User: What surface does this minibinder cover on its target, a C-type lysozyme inhibitor domain-containing protein from Bacteroidota?

Target: MKKTLFSTLFFAISTISLAQMVGNDKTKHGCITSAGYTYSFIKKDCIKVFEQEIKLLSVKDETSFQKQTCIIFSKNNKKAEVFLDSIEGTVLTRTGKKGNYTWKNGDITVGKNTGYYIKKGDNIIYSQ

Starting binder, 88 residues: DKLKEKVLEEIENESKEFLKKYLPEIKKSKNPEIKKLWFELRIAYNDFYYSLKSSKEEYSKEELEKEKEKQFQILKEKREKIIEKLKQ

The two are predicted to dock like this:
Amino acid sequence: MKKTLFSTLFFAISTISLAQMVGNDKTKHGCITSAGYTYSFIKKDCIKVFEQEIKLLSVKDETSFQKQTCIIFSKNNKKAEVFLDSIEGTVLTRTGKKGNYTWKNGDITVGKNTGYYIKKGDNIIYSQ
Amino acid sequence: DKLKEKVLEEIENESKEFLKKYLPEIKKSKNPEIKKLWFELRIAYNDFYYSLKSSKEEYSKEELEKEKEKQFQILKEKREKIIEKLKQ
Repeated sequence: MKKTLFSTLFFAISTISLAQMVGNDKTKHGCITSAGYTYSFIKKDCIKVFEQEIKLLSVKDETSFQKQTCIIFSKNNKKAEVFLDSIEGTVLTRTGKKGNYTWKNGDITVGKNTGYYIKKGDNIIYSQ
Repeated sequence: DKLKEKVLEEIENESKEFLKKYLPEIKKSKNPEIKKLWFELRIAYNDFYYSLKSSKEEYSKEELEKEKEKQFQILKEKREKIIEKLKQ
């Protein structure tokens, strides 16, 4: 009788573990994307994009809910990080002169006019 | 559950109705305050929608109704502010 009760508890524990494994789609950084987490290289942590201070919306499809990204700056402002449909951020390096900075990585540019924008090539893809 | 999905649908429908009626005027406006309010309204809709959609917690009916009333009132106030500014 006692062995049967322990087997029942073992199955219950195994069920919980399996449910946790199915619910955990962790990245190589340990971020659980199904729970809305992505990795920030600047923060060195998993973050939720919609919780960040500097928020931008995709310029595409303004007739429904828009994709959202954010900008995270390094403390010295020499790096910017954005989140472009990836499991992890894209880190950009500051270029230009004081008063006219942009941050770039490949064809991705972050800049500011009235508000922040993100370009891919010559096209704005996110703005404030 | 079904109550959560109903609230998500209400958020979508309200957003679509507002866009259908006011988006052309908002896009034509040169008033920077309207542009700021428009961005803030869209963020508020996104925040409510995606925080609710991504939640894996069970809400009591009372908790969800209270949160729904709070958020829809905030959204209503933001929408009314834009409408008022468009009349100026």

Model: Two binder helices cover the target's loop from E62 to Q66, the strand residues K55 to L57 and Q68, and nearby F50. All structures and outcomes here are computed, with nothing measured experimentally.

User: What happens with R to A at position 42 and N to Y at position 46?

Model: Both lie in the second helix. R42 rests on target L57, pairs with E62 and hydrogen-bonds to Q66, while N46 hydrogen-bonds to target Q68 and the Q66 backbone. The predicted loss is large. No reliable pose emerges, plausibly because alanine cannot make those bonds and tyrosine is too bulky to replace asparagine.

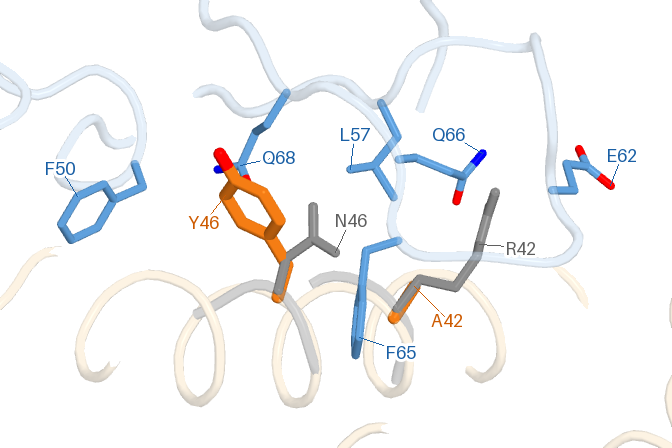
R42A and N46Y overlaid on the earlier pose near target E62, Q66 and Q68, with old side chains gray, new ones orange and target residues blue. Throughout, dashed lines are the polar contacts of just the one model drawn; the text counts only contacts that most of the models share.

User: And K to E at position 27, R to L at position 42 and Y to N at position 49?

Model: K27, in the first helix, grazes target E62, R42's salt-bridge partner. Y49, in the second, lies against target F65. This is a much poorer predicted binder, with no dependable placement. Removing two positive charges and adding a negative one probably suits E62 badly.

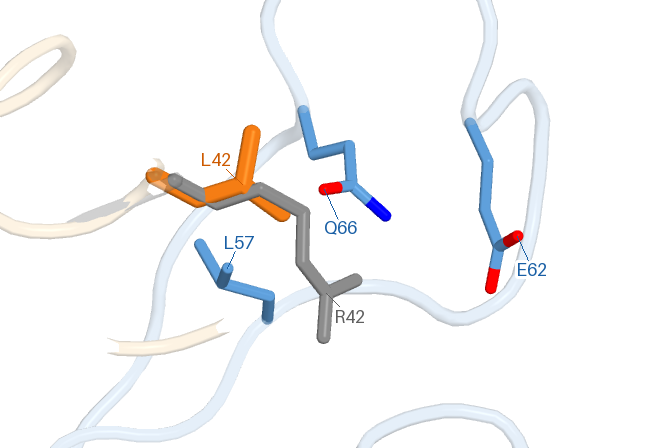
R42L overlaid on the earlier pose, with target L57, E62 and Q66.

User: K to R at position 56?

Model: This loop lysine just brushes target S34. Predicted binding is essentially unchanged, so the starting sequence remains the working design. Arginine reaches target A35 and binder K27 pairs with E62, apparently to little benefit.

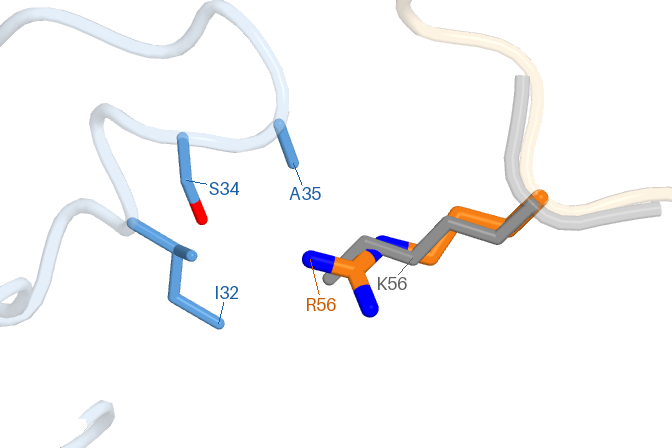
K56R beside target I32, S34 and A35.

User: K to Y at position 27, I to R at position 43 and Y to F at position 45?

Model: K27 skims target E62; in the second helix, I43 sits on target K55 and L57, and Y45 on F65. The step is computed to be strongly unfavorable. The pose becomes uncertain, perhaps because arginine puts a positive charge beside target K55.

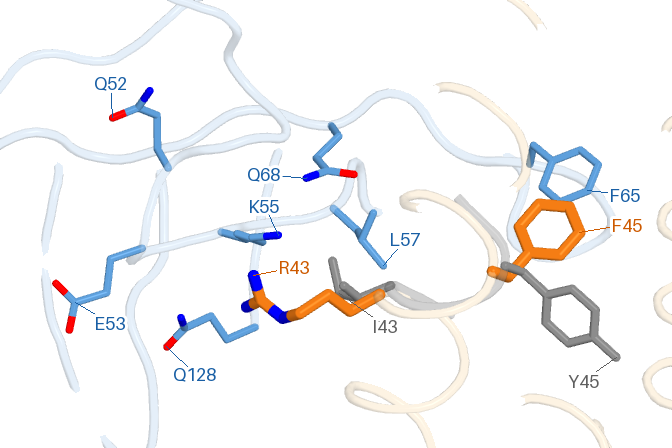
I43R and Y45F overlaid on the earlier pose, with target K55, L57 and F65.

User: E to K at position 12?

Model: E12 leans on target F65 from the first helix. The mutation brings a predicted gain and enters the working design. Lysine also touches F65, while binder R42 and D47 lose their salt bridges to target E62 and K55, so the contacts do not explain the gain.

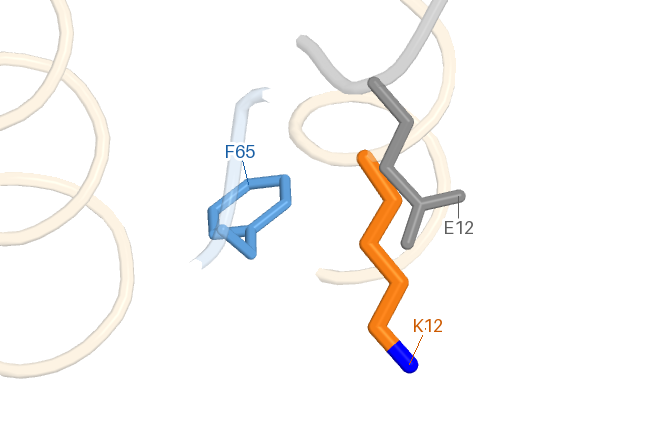
E12K beside target F65.

User: I to Q at position 11, F to L at position 39 and S to Q at position 54?

Model: I11 meets target F65. In the second helix, F39 covers target K55, L56, L57 and Q128, and S54 lightly touches A35, G36, K48 and F50. The modelled interface deteriorates sharply, leaving no trustworthy pose. Weakening two hydrophobic contacts together may be responsible.

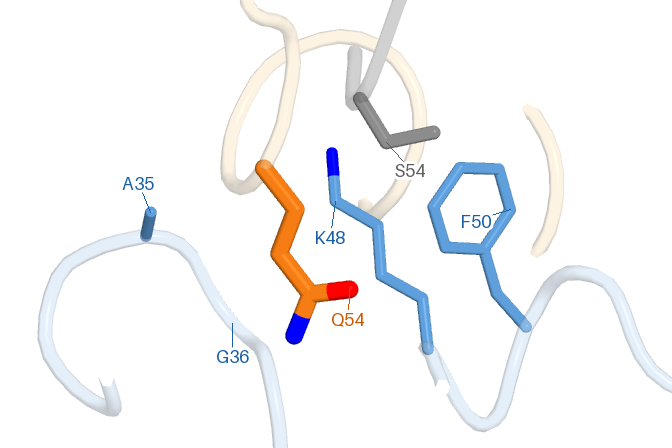
S54Q with target A35, G36, K48 and F50.

User: S to H at position 15 and Y to W at position 49?

Model: S15, in the first helix, hydrogen-bonds to target S64, and Y49 flanks F65. The result is a poorer predicted binder. Histidine finds no steady partner. Tryptophan keeps F65, which shifts its contacts from binder I11 and K12 to N46 and Y50, suggesting that the larger rings disturb the fit.

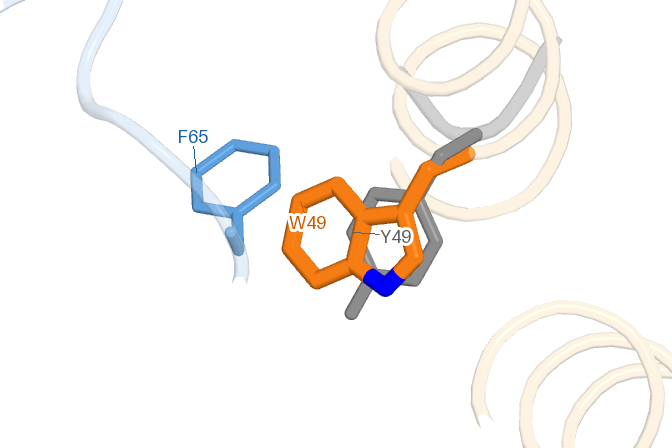
Y49W beside target F65.

User: I to V at position 11 and Y to L at position 49?

Model: Both original residues press on target F65. A large predicted loss follows. Leucine still meets the ring, but valine hardly reaches it, and binder N46 loses its bond to target Q68. The smaller pair probably seats the loop less well.

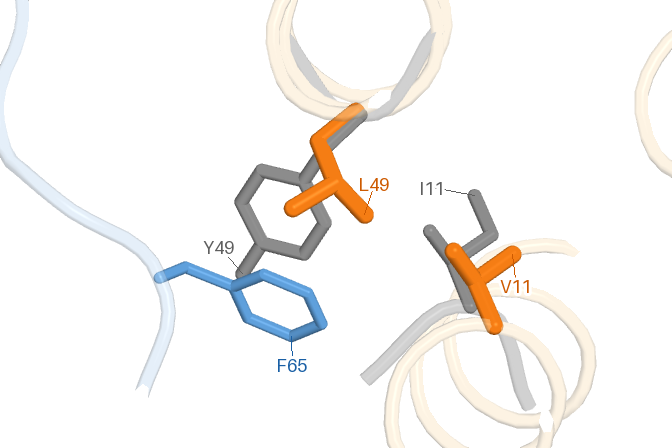
I11V and Y49L around target F65.

User: K to R at position 12 and F to M at position 39?

Model: K12 contacts target F65, and F39 spans K55 to L57 and Q128. The pair is computed to be highly unfavorable, without a credible pose. Flexible methionine may be a poor substitute for a flat ring, though arginine could contribute.

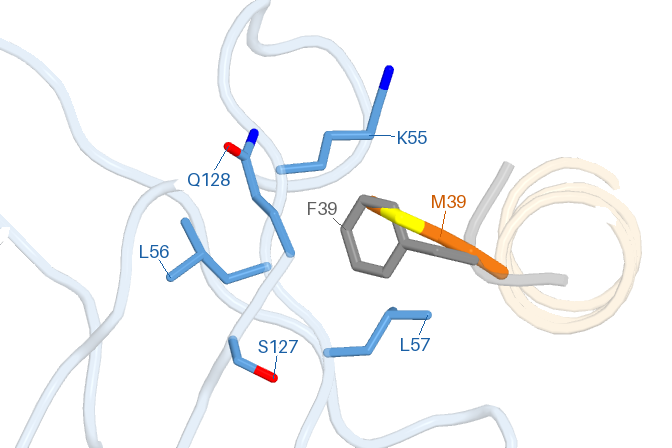
F39M with target K55, L56, L57 and Q128.

User: K to P at position 12, L to F at position 19 and K to F at position 27?

Model: Along the first helix, these touch target F65, T63 and E62 respectively, K27 now through a salt bridge. The modelled interface deteriorates severely. The pose shifts: binder F27 lies on target E62 and T63, while P12 and F19 make no lasting contact. Proline may distort the helix, and phenylalanine cannot pair with a charge.

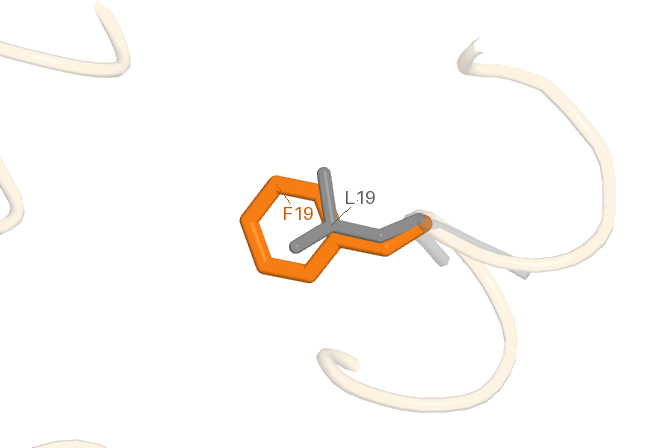
L19F, with no target residue near enough to draw.

User: I to L at position 11, K to R at position 27 and Y to L at position 49?

Model: I11 and Y49 border target F65, and K27 pairs with E62. This step gives a predicted loss. Arginine preserves the salt bridge, but neither leucine holds F65, so poorer packing is the likelier cause.

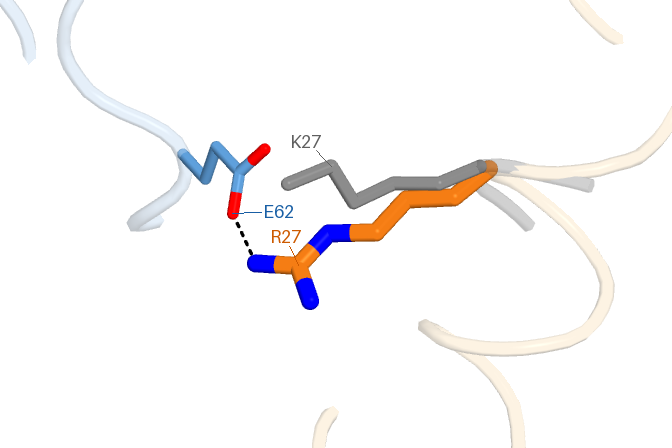
K27R beside target E62.

User: L to A at position 19 and Y to P at position 59?

Model: L19 rests on target T63, whereas Y59 sits in a loop with no steady target contact. The modelled interface improves, and both mutations join the working design. Alanine keeps T63, binder K16 and L23 reach target S64 and E62, and R42 regains its salt bridge, although I11 leaves F65. A smaller residue may let the helix settle closer. P59 remains out of contact but could stiffen its loop, so the credit cannot be divided.

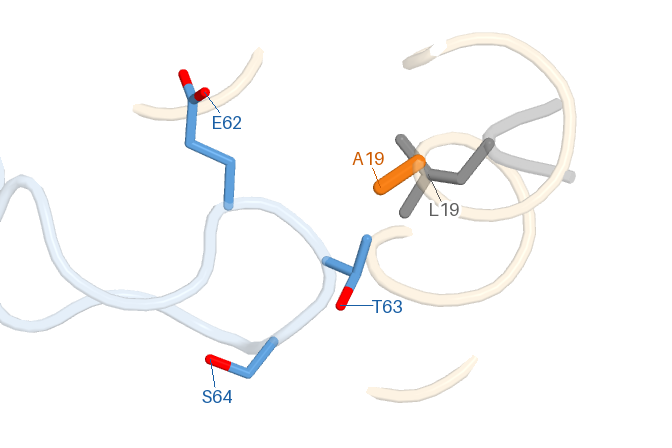
L19A with target E62, T63 and S64.

User: K to F at position 12, W to K at position 38 and F to E at position 39?

Model: K12 touches target F65, W38 hydrogen-bonds to E62 from the second helix, and F39 covers L56, L57 and Q128. The variant is a far poorer predicted binder and cannot be placed reliably. Swapping two aromatics for charges likely spoils the packing, especially against the leucines.

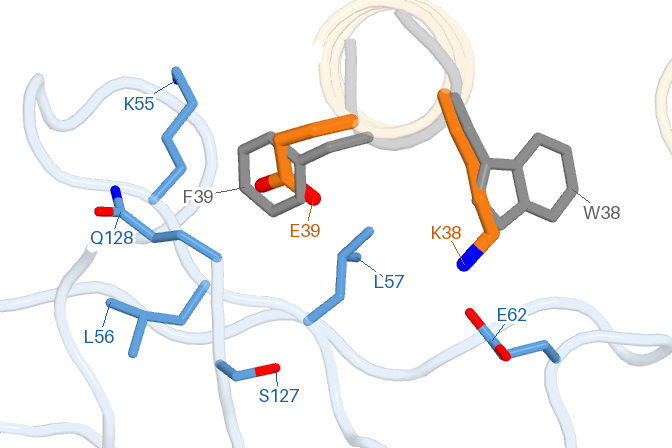
W38K and F39E overlaid on the earlier pose, with target L56, L57 and E62.

User: K to P at position 12, L to K at position 23 and N to F at position 46?

Model: K12 and N46 touch target F65, N46 also bonds to Q66 and Q68, and L23 lies against E62. The predicted loss is substantial. Proline retains F65, but K23 loses contact and F46 merely grazes the glutamines. Binder K16 and A19 also leave the target loop. Lost hydrogen bonds and a strained helix could both contribute.

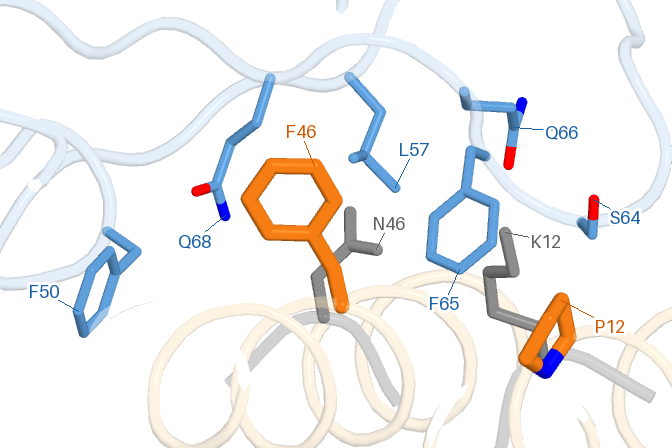
K12P and N46F with target F65, Q66 and Q68.

User: S to K at position 51?

Model: S51, in the second helix, touches target F50. The prediction stays about level, and serine is kept. Lysine also meets F50, suggesting some tolerance here.

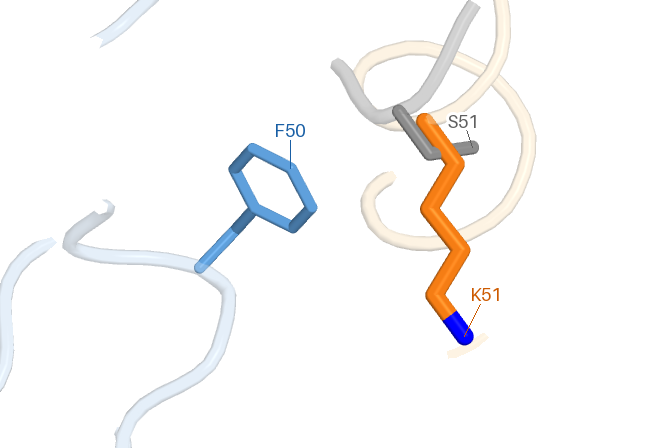
S51K beside target F50.

User: K to S at position 12, F to N at position 39 and Y to L at position 45?

Model: K12 touches target F65, Y45 now only skirts it, and F39 covers L56, L57 and Q128. These mutations are computed to be very unfavorable, and no convincing pose remains. Small, polar asparagine probably covers the leucines poorly.

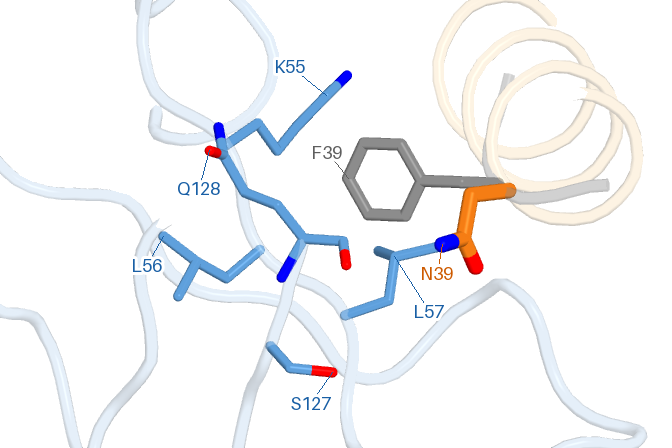
F39N with target L56, L57 and Q128.

User: K to H at position 27 and Y to V at position 50?

Model: K27 pairs with target E62, and binder Y50, in the second helix, touches target F50 and F65. The modelled interface deteriorates. Histidine offers a hydrogen bond in place of the salt bridge, and valine reaches only F50. Either change could explain the loss.

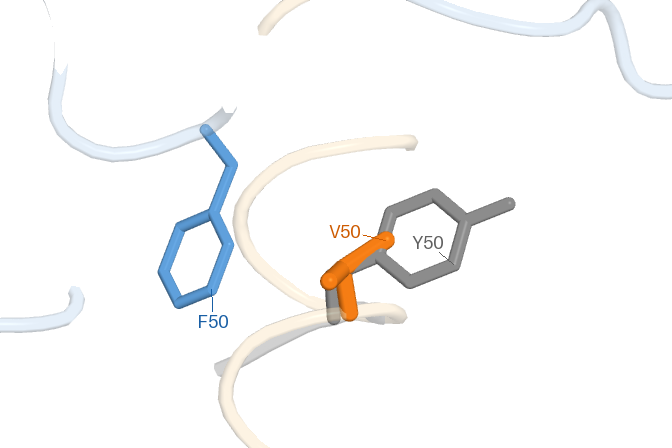
Y50V beside target F50.

User: V to A at position 7, S to T at position 54 and S to T at position 60?

Model: V7, in the first helix, and S60, in a loop, have no stable target contacts. S54 brushes target A35, G36, K48 and F50. This is a better predicted binder and becomes the working design. T54 settles on A35 and G36 and hydrogen-bonds to K48, while A7 and T60 stay clear of the target. Threonine's extra methyl plausibly improves the fit at position 54, though no step isolates it.

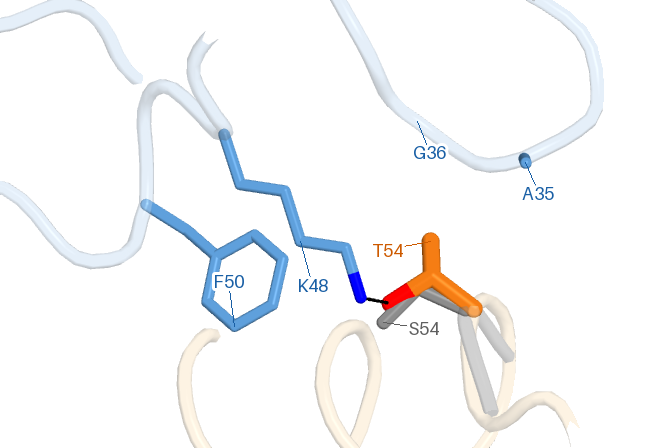
S54T with target A35, G36, K48 and F50.

User: Which design is best overall?

Model: That one, carrying V7A, E12K, L19A, S54T, Y59P and S60T. It is a far better predicted binder than the start, with a confidently modelled interface.

Final binder: DKLKEKALEEIKNESKEFAKKYLPEIKKSKNPEIKKLWFELRIAYNDFYYSLKTSKEEPTKEELEKEKEKQFQILKEKREKIIEKLKQ

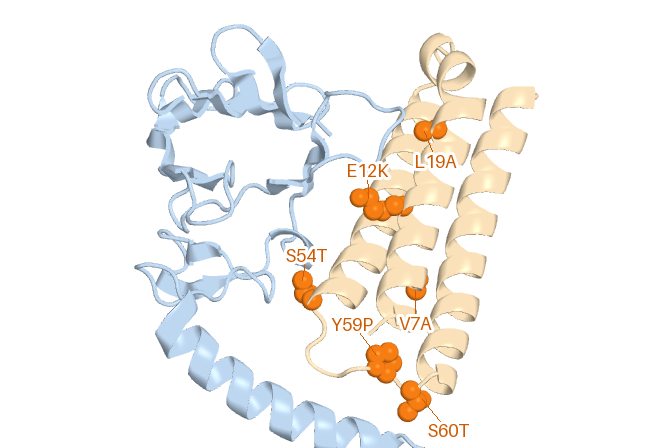
The final complex, with the target pale blue, the binder pale orange and side chains that differ from the start as orange spheres.

User: What does this target want from a binder?

Model: The predictions favor surrounding target F65 with binder K12, S15, N46 and the aromatic Y49 and Y50. They favor hydrophobic F39 and I43 over the target's strand around L57, and N46 as a compact hydrogen-bonding partner for Q66 and Q68. Target E62 suits positive K27 and R42, plus a hydrogen bond from W38. Small side chains appear to fit elsewhere: A19 against target T63, and T54 against A35, G36 and K48.

The predictions argue against replacing F39, R42 or Y49, putting large rings at binder position 46, placing a negative charge near target E62, or introducing proline into the first helix. These warnings come from combined mutations, so each residue's share remains an inference.